# Design review: a helical minibinder against RlpA

The binder covers a patch of β-strands on RlpA, a probable endolytic peptidoglycan transglycosylase from unclassified Bacteroidota. Aromatic and aliphatic side chains fill the middle of the patch, with loops and charged residues around it. The sequence shown may be a single domain of the protein.

Target sequence: MHAQESVVDSVWKPVYCDTGYASFYANKFEGRRTANGERYRKKYFTAAHKTLPFGTFLKVTNPKNYKWVIVRVNDRGPHHKKRIIDLSFKAAKHLGIMRSSGIAKVYIEEVPKISPQQKE

Starting binder, 73 residues: QNMTQEEVDREMKRILMYLLSKLKKIAKKLSPEIQRLYERIERRAKETDDVEEIMNLFIRLRKKIMEEIKRRQ

Predicted structure:
């Protein structure tokens, strides 16, 4: 890794970041209630996280291909020690992790909230 | 709490436009080709509500920026 690559990829200093394994929802979960009371839809960019507040936006990066997505936390899990996030099908497809074993190492970072009242 | 998908997409677009704005300073220091690409991507991102399209444009911009930085080394 070169410092110039870090500058391009690190456009803010996140309060939360982590590296670990991601998986994604199986098709059978379509329409089931998530922990925040929404319904899981495979076509949206959402995620399950163990502890982050619902509504948190995360940037999830696949370090193998440098693709990334923005997802919104609307569910709890994964309940597996090695996994740090479960992604919606759409998010996983965009990240290019569908072709492997369905589990991939990712880097996640919290996106700062941009308040409408901070428009100045 | 239960945002509509339209509200979610608007917030995601705000985030994406913020991230894109942070690349402007970097792009201005690079070739005219990169500067023109940045401007085209910024314009398209402002015009579309398709957040996946915006993310794809961003990834393309990043790829071109990294290729140019590597060539300069």
């Amino acid at each position: 890794m070169h410092a110039q690559e870090s500058v391009v990829d690190s456009v803010w200093k996140p309060v939360y970041c982590d590296t670990g394994y991601a998986s994604f929802y199986a098709n059978k979960f379509e329409g089931r209630r998530t922990a925040n009371g929404e319904r899981y839809r495979k076509k949206y960019f959402t995620a399950a996280h163990k502890t982050l507040p619902f509504g948190t936006f995360l940037k999830v990066t696949n370090p193998k291909n440098y693709k990334w997505v923005i997802v919104r936390v609307n569910d709890r899990g994964p309940h597996h020690k090695k996994r740090i996030i479960d992604l919606s099908f759409k998010a996983a497809k965009h990240l290019g992790i569908m072709r492997s074993s369905g589990i991939a190492k990712v880097y996640i970072e919290e996106v700062p909230k941009i308040s409408p009242q901070q428009k100045e | 709490q239960n945002m509509t998908q339209e509200e979610v997409d608007r917030e995601m677009k705000r985030i994406l436009m913020y991230l894109l704005s942070k690349l402007k300073k970097i792009a201005k220091k690079l070739s005219p080709e990169i500067q023109r690409l940045y401007e085209r991507i910024e314009r398209r991102a402002k015009e579309t509500d398709d957040v996946e399209e915006i993310m794809n444009l961003f990834i393309r911009l990043r790829k071109k920026i990294m290729e140019e930085i590597k060539r300069r080394q």

Binder helix 1 runs from target Y44 and R72, across F57 and I70, to V11 and W12. Binder helix 3 lies along target F45, W68 and Y66. All structures and binding effects described here are predicted by computation, and none is measured in a laboratory. Each mutant is built from, and compared with, the working design, meaning the best one so far.

## The strand face and its bordering loops

Y18F/L23M/R62Y ranks level with the starting design and is not kept. F18 reaches target W12 as well as I114, while M23 finds no lasting partner. Y62 trades the arginine's salt bridge to target D9 and contact with Y66 for a place against W68. Gains and losses may cancel.

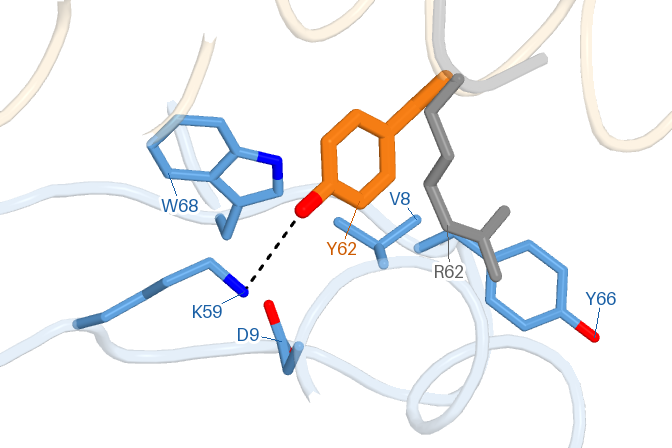
R62Y beside target D9, Y66 and W68, with the old side chain gray, the new one orange and target residues blue. Each close-up shows one of several predicted models, with close polar atoms joined by dashes; the text follows the consensus of the predictions, so the two can differ.

V8I/E11M/F58I is predicted to improve binding and becomes the working design. The three positions keep their target partners, R72, F57 and W68 respectively, and binder Y18 gains target W12. Methionine plausibly suits the ring of target F57 better than a charged glutamate does, though its contribution is not isolated.

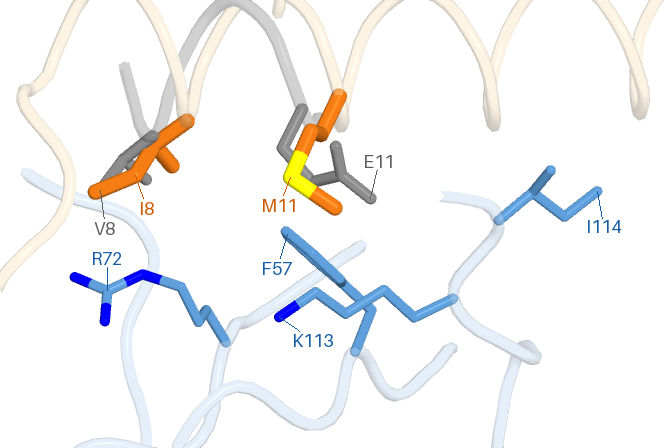
V8I and E11M with target F57 and R72.

I8T/I15T/I58V ranks far lower and is dropped. Both threonines form hydrogen bonds, T8 to target R72 and T15 to the backbone of target P112. However, position 15 loses target I70 and V111, and binder L19 comes off target W68, which V58 still meets. The polar bonds seem a poor exchange for hydrophobic packing.

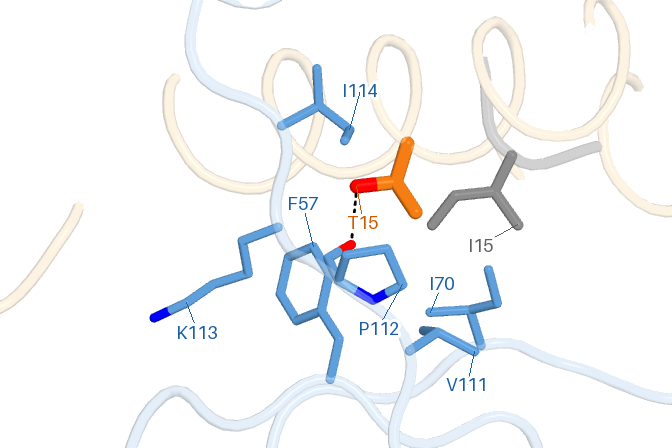
I15T among target F57, I70, V111 and P112.

L16V/R62D is predicted to stabilize the complex, and both swaps carry forward. R62 only grazes target Y66 by this stage, whereas D62 hydrogen-bonds to target S6 and the backbone of V7 and V8. A carboxylate suits exposed backbone amides, which may explain the gain. The smaller V16 leaves target W68, while binder L23 gains target V7 and V8.

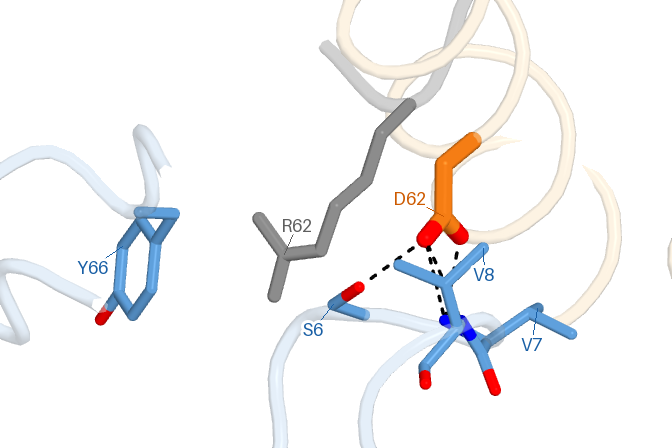
R62D beside target S6, V7, V8 and Y66.

Q1M/I15A/D62S is predicted to impair binding and is set aside. A15 loses target F57 and scarcely reaches I70 and V111, while S62 keeps none of the aspartate's hydrogen bonds. Either loss could matter. Binder M1 only brushes target N36 and E38.

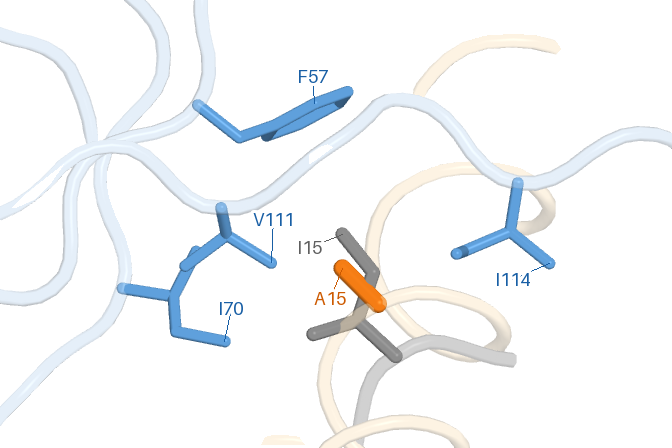
I15A facing target F57, I70 and V111.

## Around target W68 and F45

L19S/K22V/E52Q ranks far lower and is discarded. The mutant cannot be placed reliably, so only the old contacts offer clues. L19 lies against target V11, W12 and W68, K22 rests on target V11, and E52 forms a salt bridge with target K90 and a hydrogen bond with H94. Removing hydrophobic bulk and a charge pair together probably undermines both helices' hold.

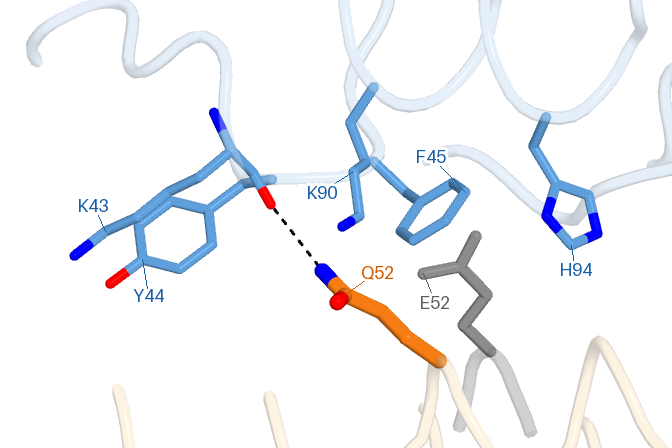
E52Q near target F45, K90 and H94.

L19Y/M55I/N56Q ranks higher and becomes the working design. Y19 retains target V11, W12 and W68 and extends to K59, while binder I15 gains target W12. Helix 3 gives up some contact: I55 keeps only target W68, and Q56 loses the hydrogen bond to target H94. A larger ring by the two tryptophans is a plausible source of the gain, but the swaps are not separated.

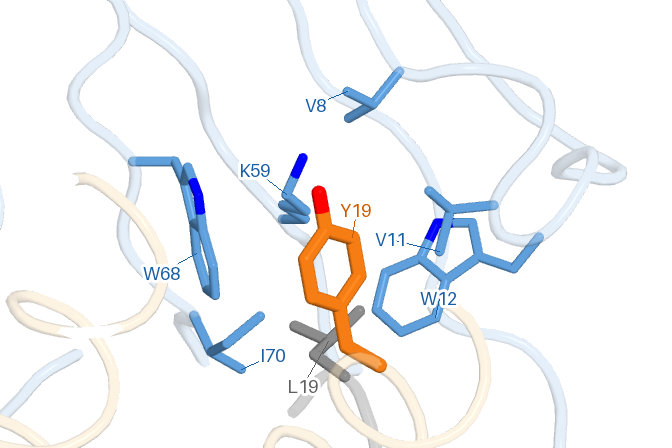
L19Y among target V11, W12, K59 and W68.

Q5T/V16L/D62I is predicted to destabilize the complex severely and is rejected. No dependable binding arrangement emerges. In the working design, Q5 rests on target Y44, and D62 now hydrogen-bonds to target W68, which an isoleucine side chain cannot do. Earlier designs accommodate L16, so any harm from restoring it would presumably depend on its new surroundings.

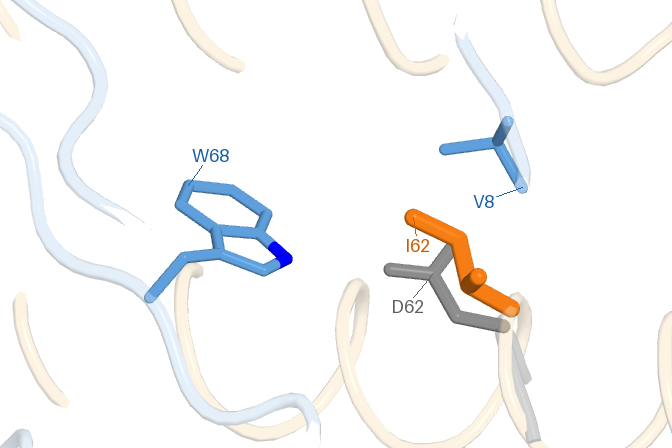
D62I laid onto the earlier design's pose, beside target V8 and W68.

## From target Y44 and R72 across to Y66

Q5F/M11D/I15W ranks far lower and is not kept. Its placement is too uncertain to read new contacts. Aspartate puts a charge where M11 meets target F57, and tryptophan may be too bulky for the space I15 fills among target W12, F57, I70, V111 and I114.

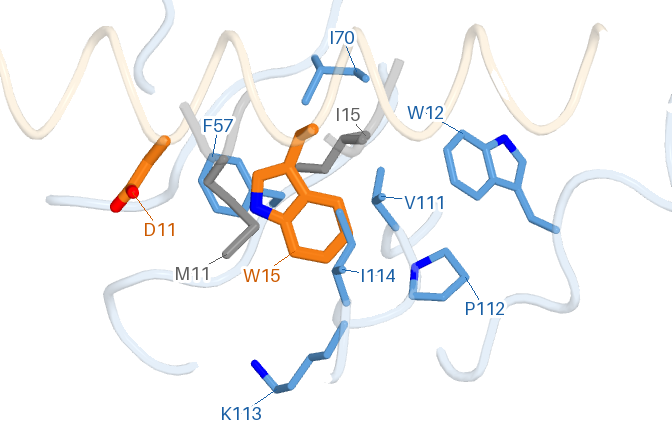
I15W and M11D with target W12, F57, I70 and V111.

I8R/I58L/M66V is predicted to impair binding greatly and is dropped, again without a trustworthy model of the complex. I8 sits against target R72, so an arginine there could be repelled. V66 may be too short to span target V7 and Y66 as methionine does, and L58 changes the shape offered to target W68.

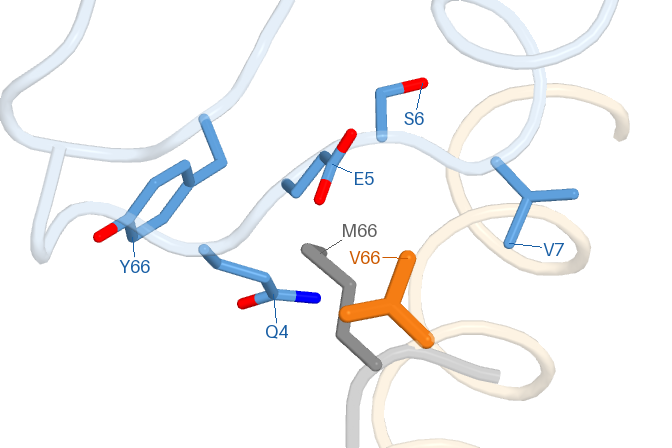
M66V near target V7 and Y66.

I8V/K63R leaves the ranking about unchanged, and the working design stays. Binder V8 still meets target R72, and R63 exchanges contact with target Y66 for a hydrogen bond to the backbone of N65. Both sites appear to tolerate these conservative swaps.

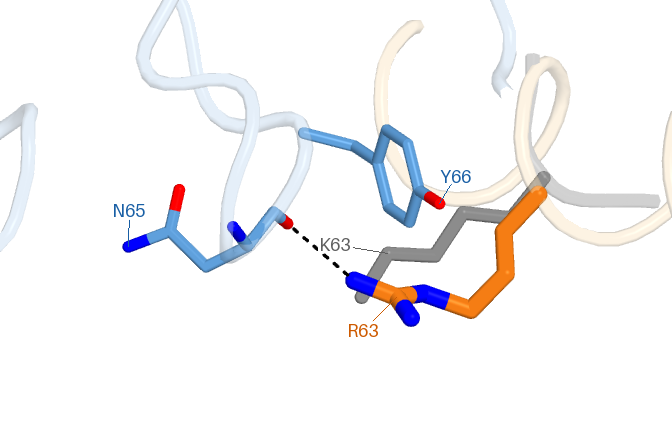
K63R beside target N65 and Y66.

## The rim near target Y44, K90 and H94

Q5K/M17T/E52R is predicted to destabilize the complex markedly and is set aside. K5 loses target Y44, and T17 has no stable partner. R52 stays on target F45 and bonds to the backbone of I70, but the links to target K90 and H94 disappear. The binder shifts, taking I15 and Y18 off target W12. Reversing the charge beside a lysine is a likely contributor.

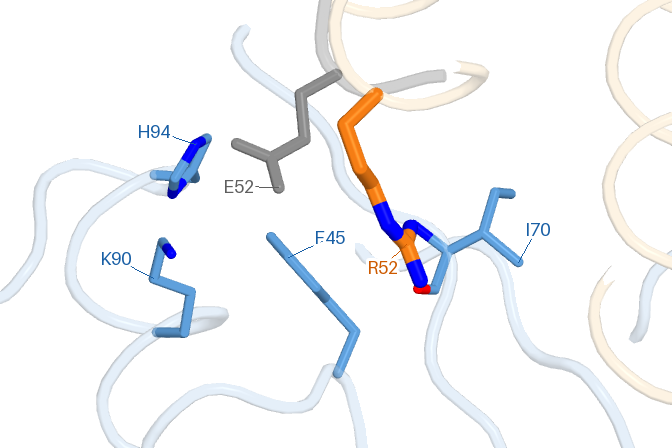
E52R with target F45, I70, K90 and H94.

Q5N/I8V/I55V ranks about the same and is not adopted. Each shorter side chain keeps its target partner, Y44, R72 and W68 respectively, and N5 adds a hydrogen bond to target Y44. Modest trimming seems acceptable when the contacts survive.

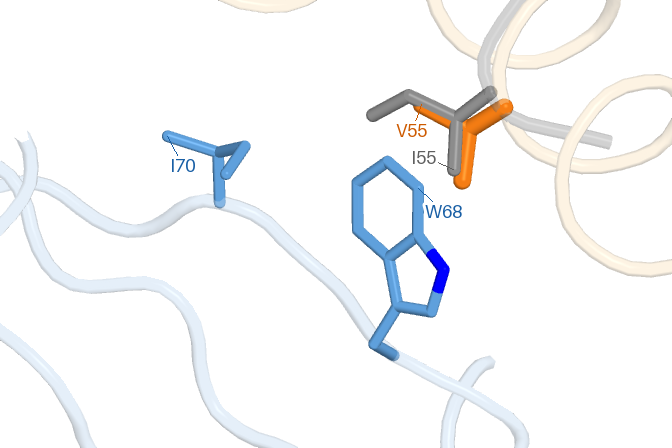
I55V next to target W68 and I70.

With Q1H/Q56V, predicted binding is essentially unchanged, so the working design stands. H1 skims target E38, and V56 gives up a marginal contact with target H94. Neither position appears to carry much of the interface.

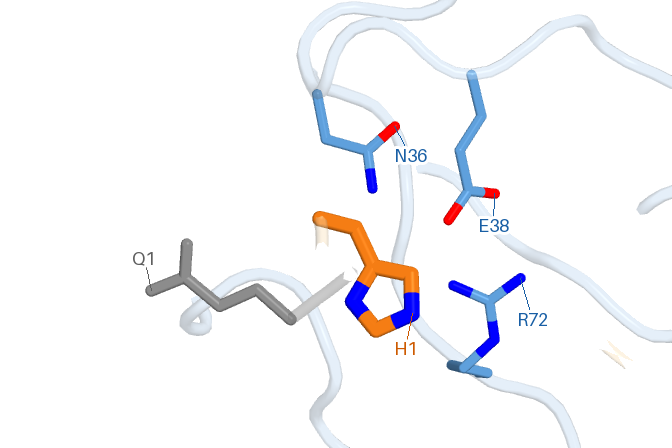
Q1H near target N36 and E38.

## The aromatic side chains of the target strands

R14Q/I59D/M66R ranks lower and is discarded. I59 nestles against target K67 and W68, whereas D59 hardly reaches the strand. R66 keeps target Y66 but loses V7. Placing charges at these hydrophobic positions probably costs more than Q14 recovers by meeting target K119.

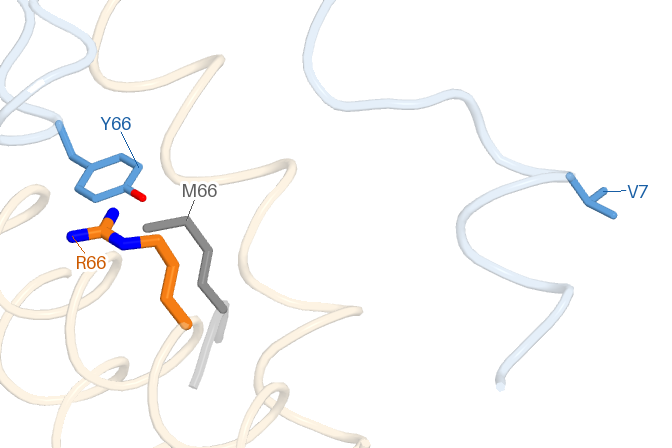
M66R with target V7 and Y66.

M12F/Y19L/I59L is predicted to impair binding sharply and is rejected. F12 adds target F45, and L59 keeps the isoleucine's partners, but L19 loses target V11 and K59. Binder I15 also leaves target W12, and binder K63 and M66 leave target Y66. Since earlier working designs carry L19, that reversion alone may not explain so large a drop.

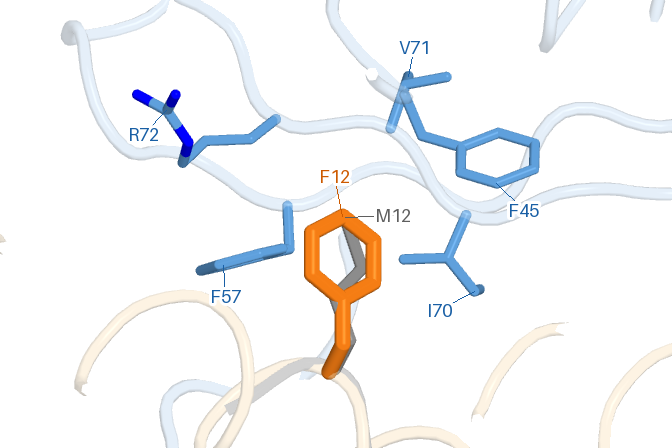
M12F among target F45, F57, I70 and V71.

I15Y/Y18I/I55F ranks far lower and is not kept. Y15 hydrogen-bonds to the backbone of target P112 and I114 but loses W12 and I70. I18 retains only target I114. F55 broadens its contact to target F45, V69 and I70, yet binder K63 and M66 come off target Y66. Poorer packing around target W12 may outweigh these additions.

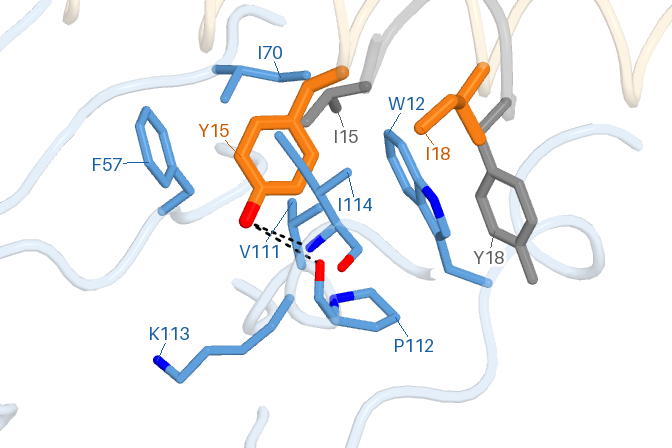
I15Y and Y18I with target W12, I70, P112 and I114.

D9E/I55M/D62G makes no clear difference to the ranking, and the working design is retained. Binder position 9 has no lasting contact either way. M55 regains target F45, V69 and I70, while G62 loses the bond to target W68. The binder shifts, and I15 and Y18 leave target W12. The effects may offset one another, which suggests that neither the bond nor those W12 contacts are indispensable.

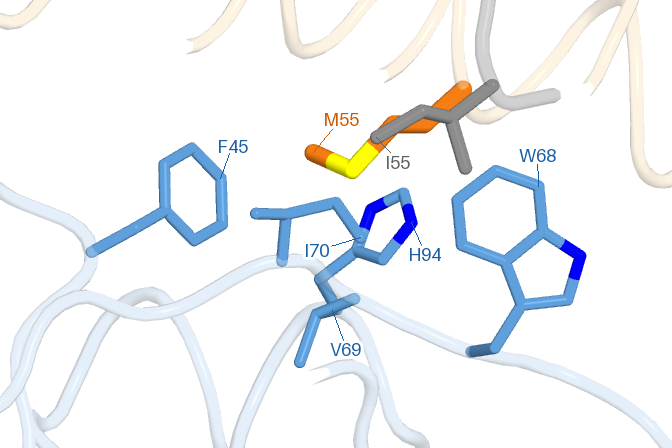
I55M facing target F45, W68, V69 and I70.

## The whole interface

The best design carries V8I/E11M/L16V/L19Y/M55I/N56Q/F58I/R62D. It ranks far higher than the start, and its interface is predicted with confidence.

Final binder: QNMTQEEIDRMMKRIVMYYLSKLKKIAKKLSPEIQRLYERIERRAKETDDVEEIIQLIIRLDKKIMEEIKRRQ

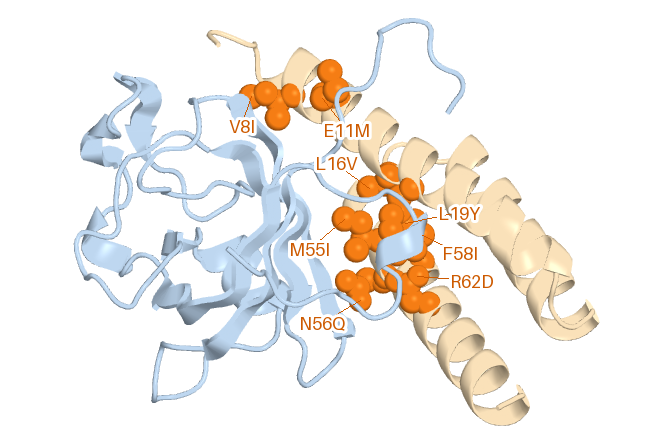
The final complex, with the target pale blue, the binder pale orange and side chains that differ from the start as orange spheres.

The predictions favor a closely fitted hydrophobic stripe on binder helix 1, although every mutant combines swaps, so preferences at single positions are inferred. I15 is central, lying against target F57, I70 and V111, and mutants with alanine, threonine, tyrosine or tryptophan there all rank lower. Around it, the favored design has methionines at 11 and 12 on target F57, an aromatic ring at 18 by target W12 and I114, and tyrosine at 19 by target W12 and W68. Position 8 accepts valine or isoleucine against target R72.

On binder helix 3, the predictions favor glutamate at 52 facing target K90 and H94, medium-sized nonpolar side chains at 55, 58 and 59 around target W68, and methionine at 66 by target V7 and Y66. Aspartate suits position 62 but appears replaceable. They disfavor positive charge at 8 or 52, opposite the target's basic residues, as well as charges at 11, 59 or 66 and new hydrogen bonds bought at the expense of the hydrophobic center.